User: The target is regulatory protein RecX from Flavobacteriales: MDNQNILIKIQRYCAYQERCTAEVVTKLKKLGALESDINKLINDLKNSSFLDEERYAISFAESKFHQKKWGLKKISSHLFQKGIAKEVIEKAISSISSEEISVALSLLYEKKWMSLSNETDPFKRKQKTLRYLLSKGYSYDEISIYFD

The starting minibinder is: MRVKSEKSREVRRELRELIPALRRQIARLERRLARSSSGGEERNRSTRRAIKRRRAQLAVVEAQLQ

Folding the sequences together gives this model.
Amino acid sequence: MDNQNILIKIQRYCAYQERCTAEVVTKLKKLGALESDINKLINDLKNSSFLDEERYAISFAESKFHQKKWGLKKISSHLFQKGIAKEVIEKAISSISSEEISVALSLLYEKKWMSLSNETDPFKRKQKTLRYLLSKGYSYDEISIYFD
Amino acid sequence: MRVKSEKSREVRRELRELIPALRRQIARLERRLARSSSGGEERNRSTRRAIKRRRAQLAVVEAQLQ
Repeated sequence: MDNQNILIKIQRYCAYQERCTAEVVTKLKKLGALESDINKLINDLKNSSFLDEERYAISFAESKFHQKKWGLKKISSHLFQKGIAKEVIEKAISSISSEEISVALSLLYEKKWMSLSNETDPFKRKQKTLRYLLSKGYSYDEISIYFD
Repeated sequence: MRVKSEKSREVRRELRELIPALRRQIARLERRLARSSSGGEERNRSTRRAIKRRRAQLAVVEAQLQ
């Protein structure tokens, strides 16, 4: 498969949804791109706006927060693992207001607490609720308000 | 040659899928902008940037067909 065919296939891959550089590198290798060509292909995609890590990070943050109710810590950790620079991550999560976070957290708290109605020990119920909310990426300070 | 001809057909097939996909994305964004009345000016600015980006992408892809 030559570089023109690879370029068009990777352009289509990026057009379908926003991608981070790591995803694109992985796809290029699967398409048979030579290691020596990967950096040039990445730069071409960025210069033509098929690939943009800031767009990716914003889309990722909005999707995970609104659809999965992830807290900012979990969103940031996953973006970091994808190789997104710290300043780009901070920009991406900055559009999610503290008010939006508080509303999402209260809905998660109520749902999880109510789902544990069979746990009759209130200390164990609290600990299970707290662990779940931490696993969703909310900070201990955010969560502790609901238990005090 | 035979291998080159087969790859050229595959390239043209990929372009015939990608070009209409980009055109549909542009049309969807243009309809979204046309329906927005006054609220969400930052959203409208973001939509206009996305349209410009998709049009530039389409131009790059169409040049590859030549």

All structures and binding effects here are computed predictions, not measurements.

Does the binder's K7M mutant gain or lose affinity compared with the starting template?

Advisor: Neither; predicted affinity is conserved. Loop residue K7 only grazes the target's M1 and D2, and methionine just brushes its Q4, so little seems to be at stake. The template keeps K7.

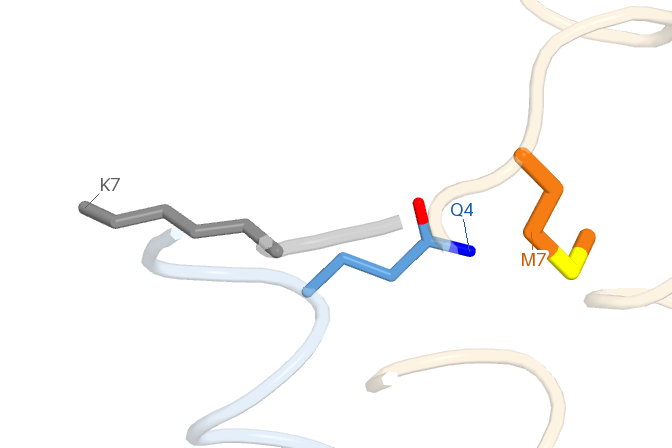
K7M near target Q4, with the old binder overlaid on the new pose: old side chain gray, new orange, target residues blue. In every panel, a dashed line is a polar contact in that particular model; the text counts only contacts that most of the models share.

User: Evaluate the effect of Q25Y on affinity.

Advisor: Predicted affinity increases. In helix 2, Q25 hydrogen-bonds to the backbone of target A15, whereas tyrosine packs against that alanine. Covering a small nonpolar patch may be worth more than the hydrogen bond. Q25Y joins the template.

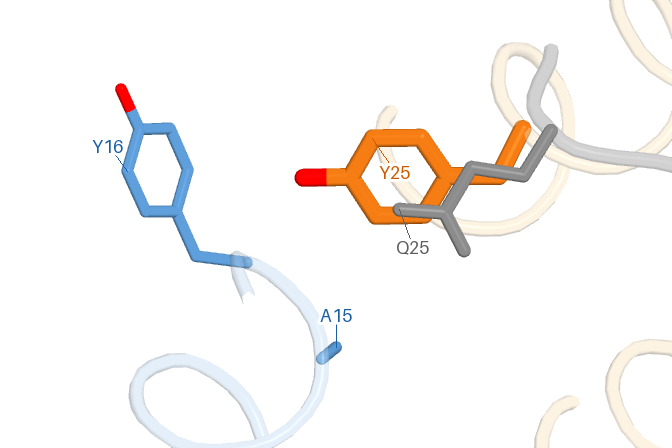
Q25Y with target A15 and Y16.

User: Tell me whether V11A/E14L gains or loses affinity.

Advisor: It gains predicted affinity. In helix 2, V11 rests against target Q4 and I8; alanine keeps the Q4 contact and adds a backbone hydrogen bond to target N5. Leucine retains E14's packing against target I8 and K9 and also reaches N5. It plausibly suits the nonpolar I8 better than glutamate does, though neither change is tested alone. Both carry forward.

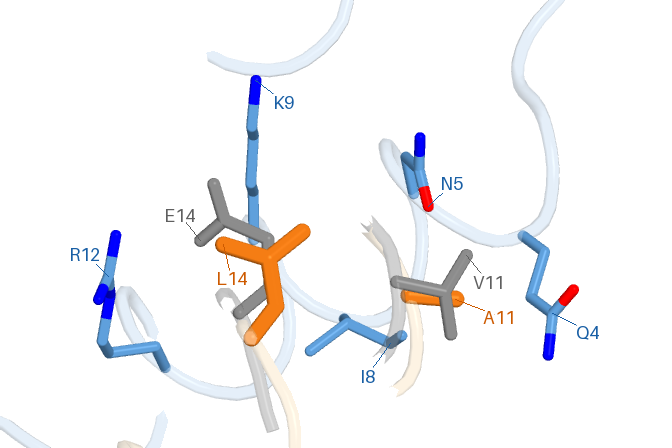
V11A/E14L with target Q4, N5, I8, K9 and R12.

User: Tighter or looser binding after L14F?

Advisor: Much looser, by prediction. L14 fits against target N5, I8 and K9, but the mutant has no reliable bound pose. A rigid ring may fit this patch less well than leucine. L14 stays.

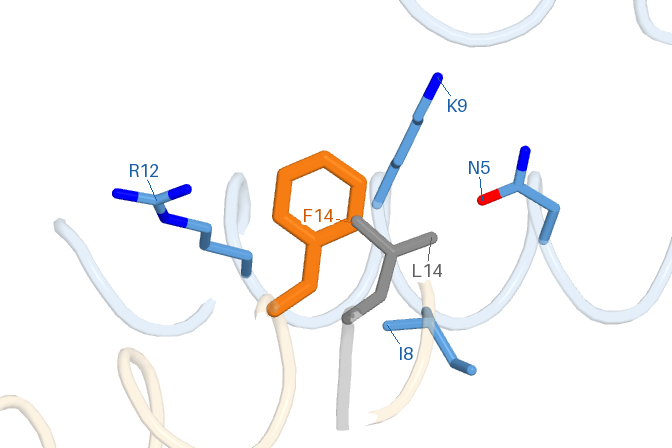
L14F with target N5, I8, K9 and R12.

User: Explain whether L15Y gains or loses affinity compared with the template.

Advisor: It loses a great deal of predicted affinity. Like L15 in helix 2, tyrosine touches target I8, and it adds hydrogen bonds to target Q4 and Q11. Other contacts appear, including a salt bridge from binder R49 to target E62, while binder A11 loses its bond to target N5. These contacts do not readily explain so large a drop. L15 stays.

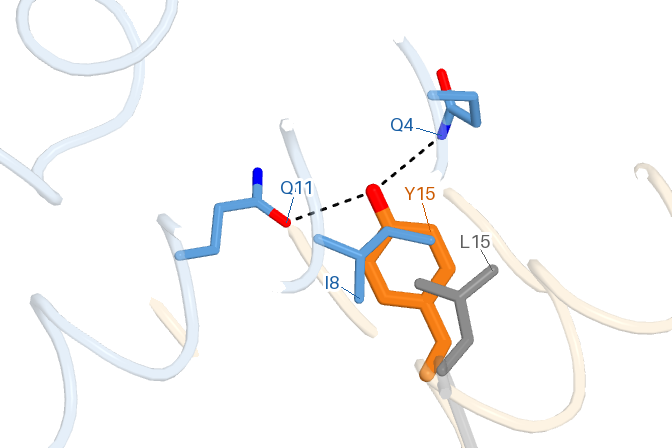
L15Y with target Q4, I8 and Q11.

User: How does K7Y/L15M/V61I affect affinity?

Advisor: Computed affinity decreases. Position 7 trades target D2 for Q4, methionine keeps L15's contact with target I8, and position 61 in helix 3 adds target Q11 to its F50 contact. The binder also gains backbone hydrogen bonds to target Q4 and a salt bridge to target E18, so the contacts leave the decline unexplained. The template stands.

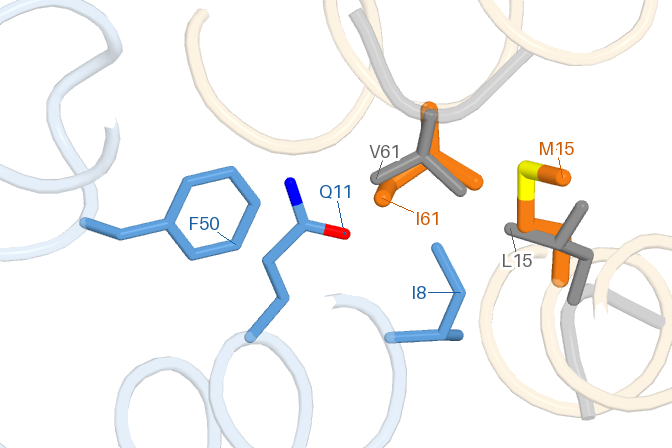
L15M and V61I with target I8, Q11 and F50.

User: Does E10R/V60L gain or lose affinity?

Advisor: It is predicted to lose heavily. In the template, E10 in helix 2 meets target N5, and V60 in helix 3 meets target S48. The mutant cannot be placed with confidence. Charge reversal near target K9 or extra bulk at position 60 could be responsible. Neither change is kept.

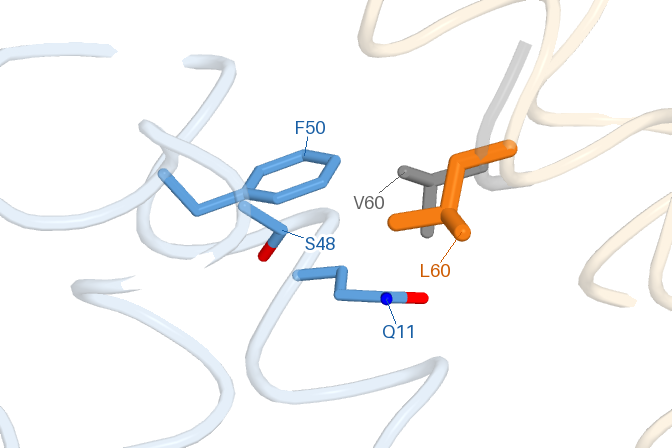
V60L overlaid on the template's pose, with target Q11, S48 and F50.

User: Tighter or looser after L15I/Q57F?

Advisor: Far looser, as modelled. L15 contacts target I8, while Q57 in helix 3 lies against target S49 and F50 and hydrogen-bonds to the S49 backbone. No dependable pose emerges for the mutant. Phenylalanine's side chain cannot make that bond, although isoleucine's different branching may also matter. Both changes are dropped.

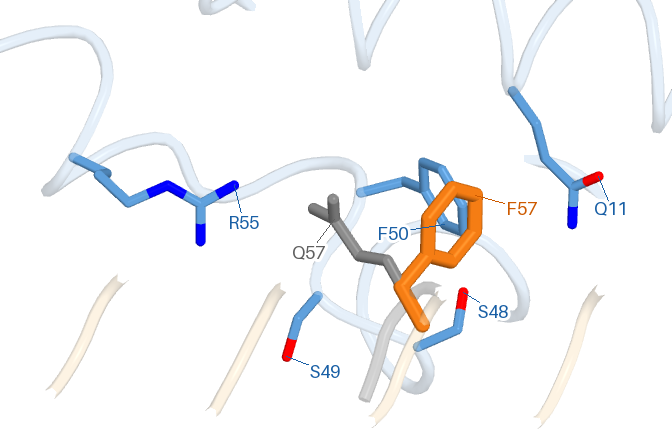
Q57F overlaid on the template's pose, with target Q11, S48, S49, F50 and R55.

User: Compared with the template, does L14F/Q57A gain or lose affinity?

Advisor: It loses much of its predicted affinity. The bound arrangement is uncertain, so new contacts cannot be assigned. Alanine removes the amide that bonds to target S49, but L14F is already very unfavorable alone, leaving the cost of Q57A unknown. The template is unchanged.

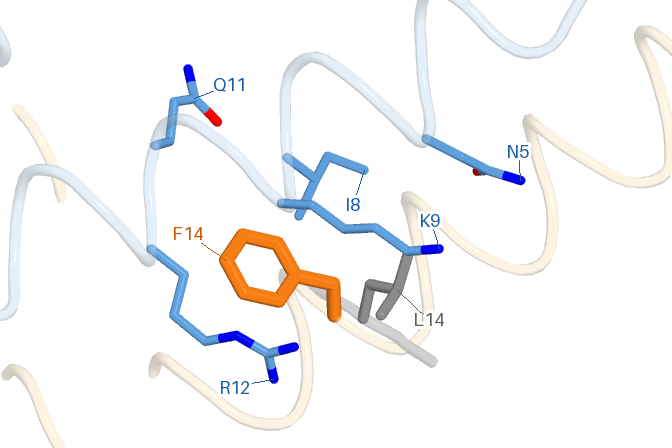
L14F overlaid on the template's pose, with target N5, I8, K9, Q11 and R12.

User: Evaluate the effect of K7R/Y25I/Q57I.

Advisor: Expected affinity decreases sharply. The template's K7 touches target D2, its Y25 covers target A15, and its Q57 bonds to target S49. The mutant finds no convincing pose. Losing the ring or the amide could matter, but the effects are inseparable here. None carries forward.

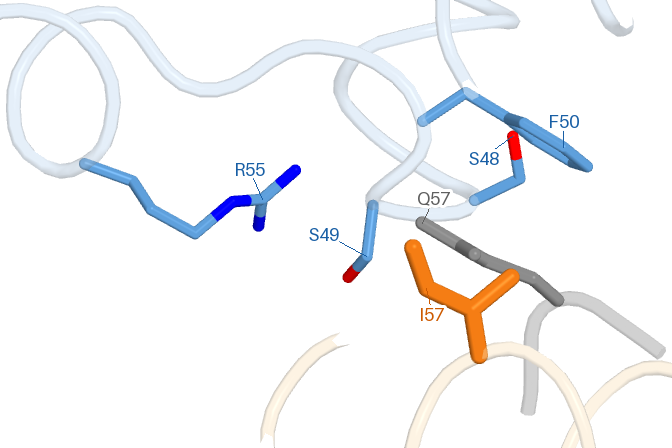
Q57I with target S48, S49, F50 and R55.

User: Tell me whether Y25W/R53N gains or loses affinity.

Advisor: It loses predicted affinity by a wide margin. Tryptophan extends Y25's packing from target A15 to Y16. In helix 3, asparagine keeps R53's contact with target R55 without pairing two positive charges. Both look harmless, so the contacts do not account for the loss. Y25 and R53 stay.

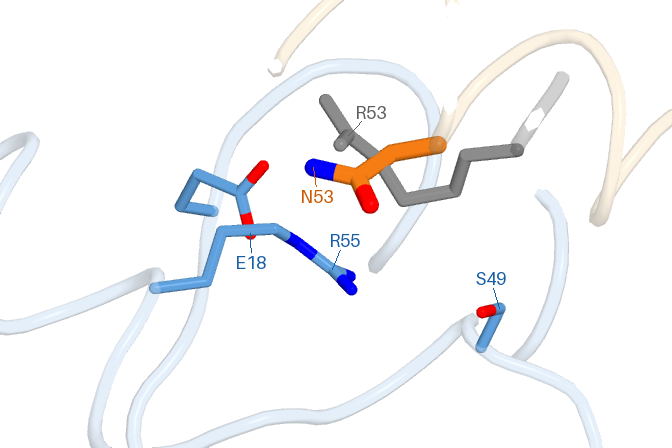
R53N with target E18, S49 and R55.

User: Tighter or looser after E10H/L18I/Q57H?

Advisor: Much looser in the prediction. L18 in helix 2 sits against target Q11 and R12, while binder E10 and Q57 engage target N5 and S49, respectively. The mutant has no trustworthy pose. Altered packing at position 18 or a disrupted hydrogen bond at 57 might contribute. All three changes are discarded.

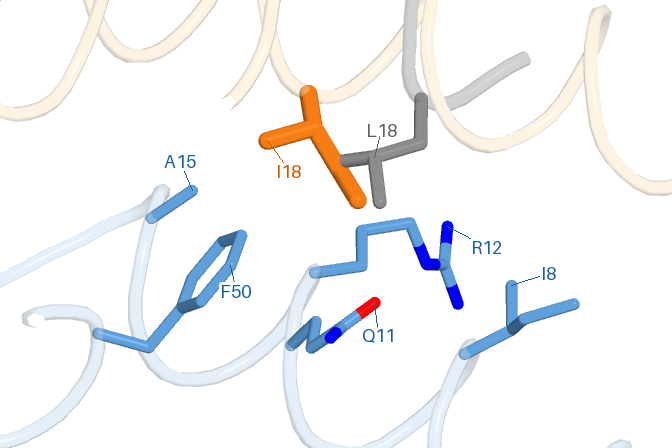
L18I with target I8, Q11, R12, A15 and F50.

User: Does L14F/Y25L/R53E gain or lose affinity relative to the template?

Advisor: It suffers a large predicted loss. Positions 14 and 25 keep their packing partners. Glutamate turns R53's like-charge pairing with target R55 into a salt bridge, but sits near the negative target D52. The pose shifts, and despite some new contacts, binder A11 and R54 lose hydrogen bonds to target N5 and A15. L14F may again contribute, so R53E cannot be judged separately. The template stands.

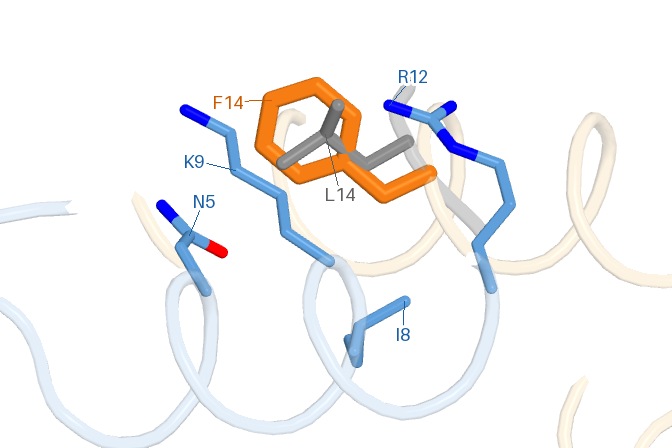
L14F with target N5, I8, K9 and R12.

User: What is the effect of K7M/E42F/S46M on affinity?

Advisor: Predicted affinity increases. In helix 3, E42 and S46 have no lasting target contact. Phenylalanine now lies against target E62, S63, H66 and Q67, and M46 reaches target S59. M7 leaves target D2 and only skims Q4. The pose shifts: binder L22 and Y25 gain contacts with target A15 and Y16, while binder E17 loses its salt bridge to target R12. Since K7M alone is neutral on the starting template, the added helix 3 packing is the likelier cause. All three join the template.

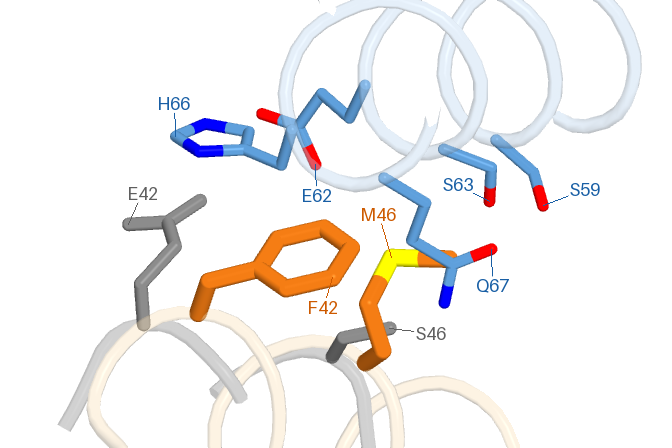
E42F/S46M with target S59, E62, S63, H66 and Q67, the old binder overlaid on the new pose.

User: Does E6N gain or lose affinity?

Advisor: Neither; computed affinity is essentially unchanged. E6 in helix 1 has no stable target partner, and asparagine scarcely reaches target Q4, suggesting a peripheral position. E6 stays.

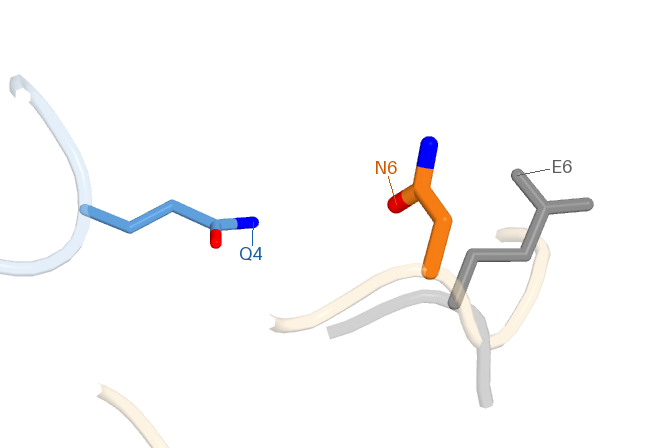
E6N with target Q4.

User: Tighter or looser after R12K/A56L/Q64M?

Advisor: Neither, really, by prediction. Binder position 12 in helix 2 makes no consistent contact either way. In helix 3, leucine firms up A56's faint contact with target S49, while methionine replaces Q64's hydrogen bond to target Q11 with packing. The effects may be small or may cancel. None is kept.

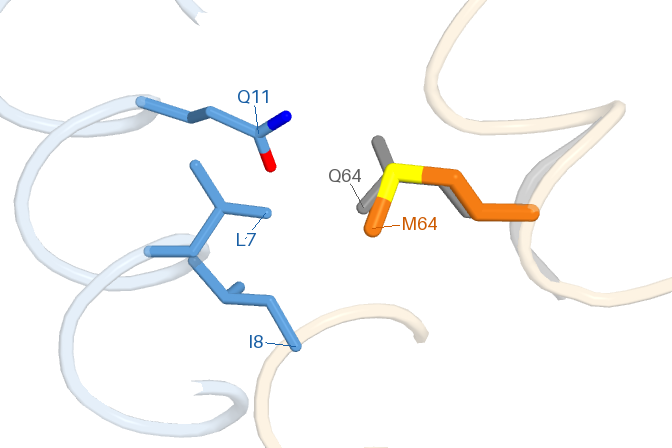
Q64M with target L7, I8 and Q11.

User: Which design comes out best, and what does this target want?

Advisor: The best carries K7M/V11A/E14L/Q25Y/E42F/S46M. It has a confidently modelled interface and is predicted to bind far better than the start: MRVKSEMSREARRLLRELIPALRRYIARLERRLARSSSGGEFRNRMTRRAIKRRRAQLAVVEAQLQ

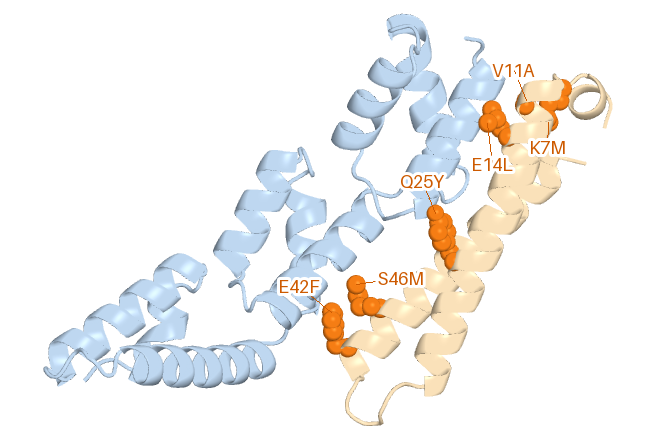
The final complex, with the target pale blue, the binder pale orange and side chains that differ from the start as orange spheres.

On binder helix 2, the predictions favor moderately sized nonpolar side chains: L14, L15 and L18 along target I8, K9, Q11 and R12, beside a small A11. They also favor tyrosine at 25, over target A15 and Y16.

On helix 3, they favor the hydrophobic pair F42 and M46, which extends packing onto the target helix spanning S59 to Q67. Binder arginines supply polar contacts: R45 and R49 pair with target E62, R53 with target E18, and R54 with the backbone of target A15 and Y16. Binder Q57 bonds to the target's S49 backbone, while binder V60 and V61 cover target F50.

The predictions argue against phenylalanine at binder position 14 and tyrosine at 15. Replacing E10, R53 or Q57 also looks risky, although each is changed only alongside other residues. Extra contacts alone do not guarantee better predicted binding.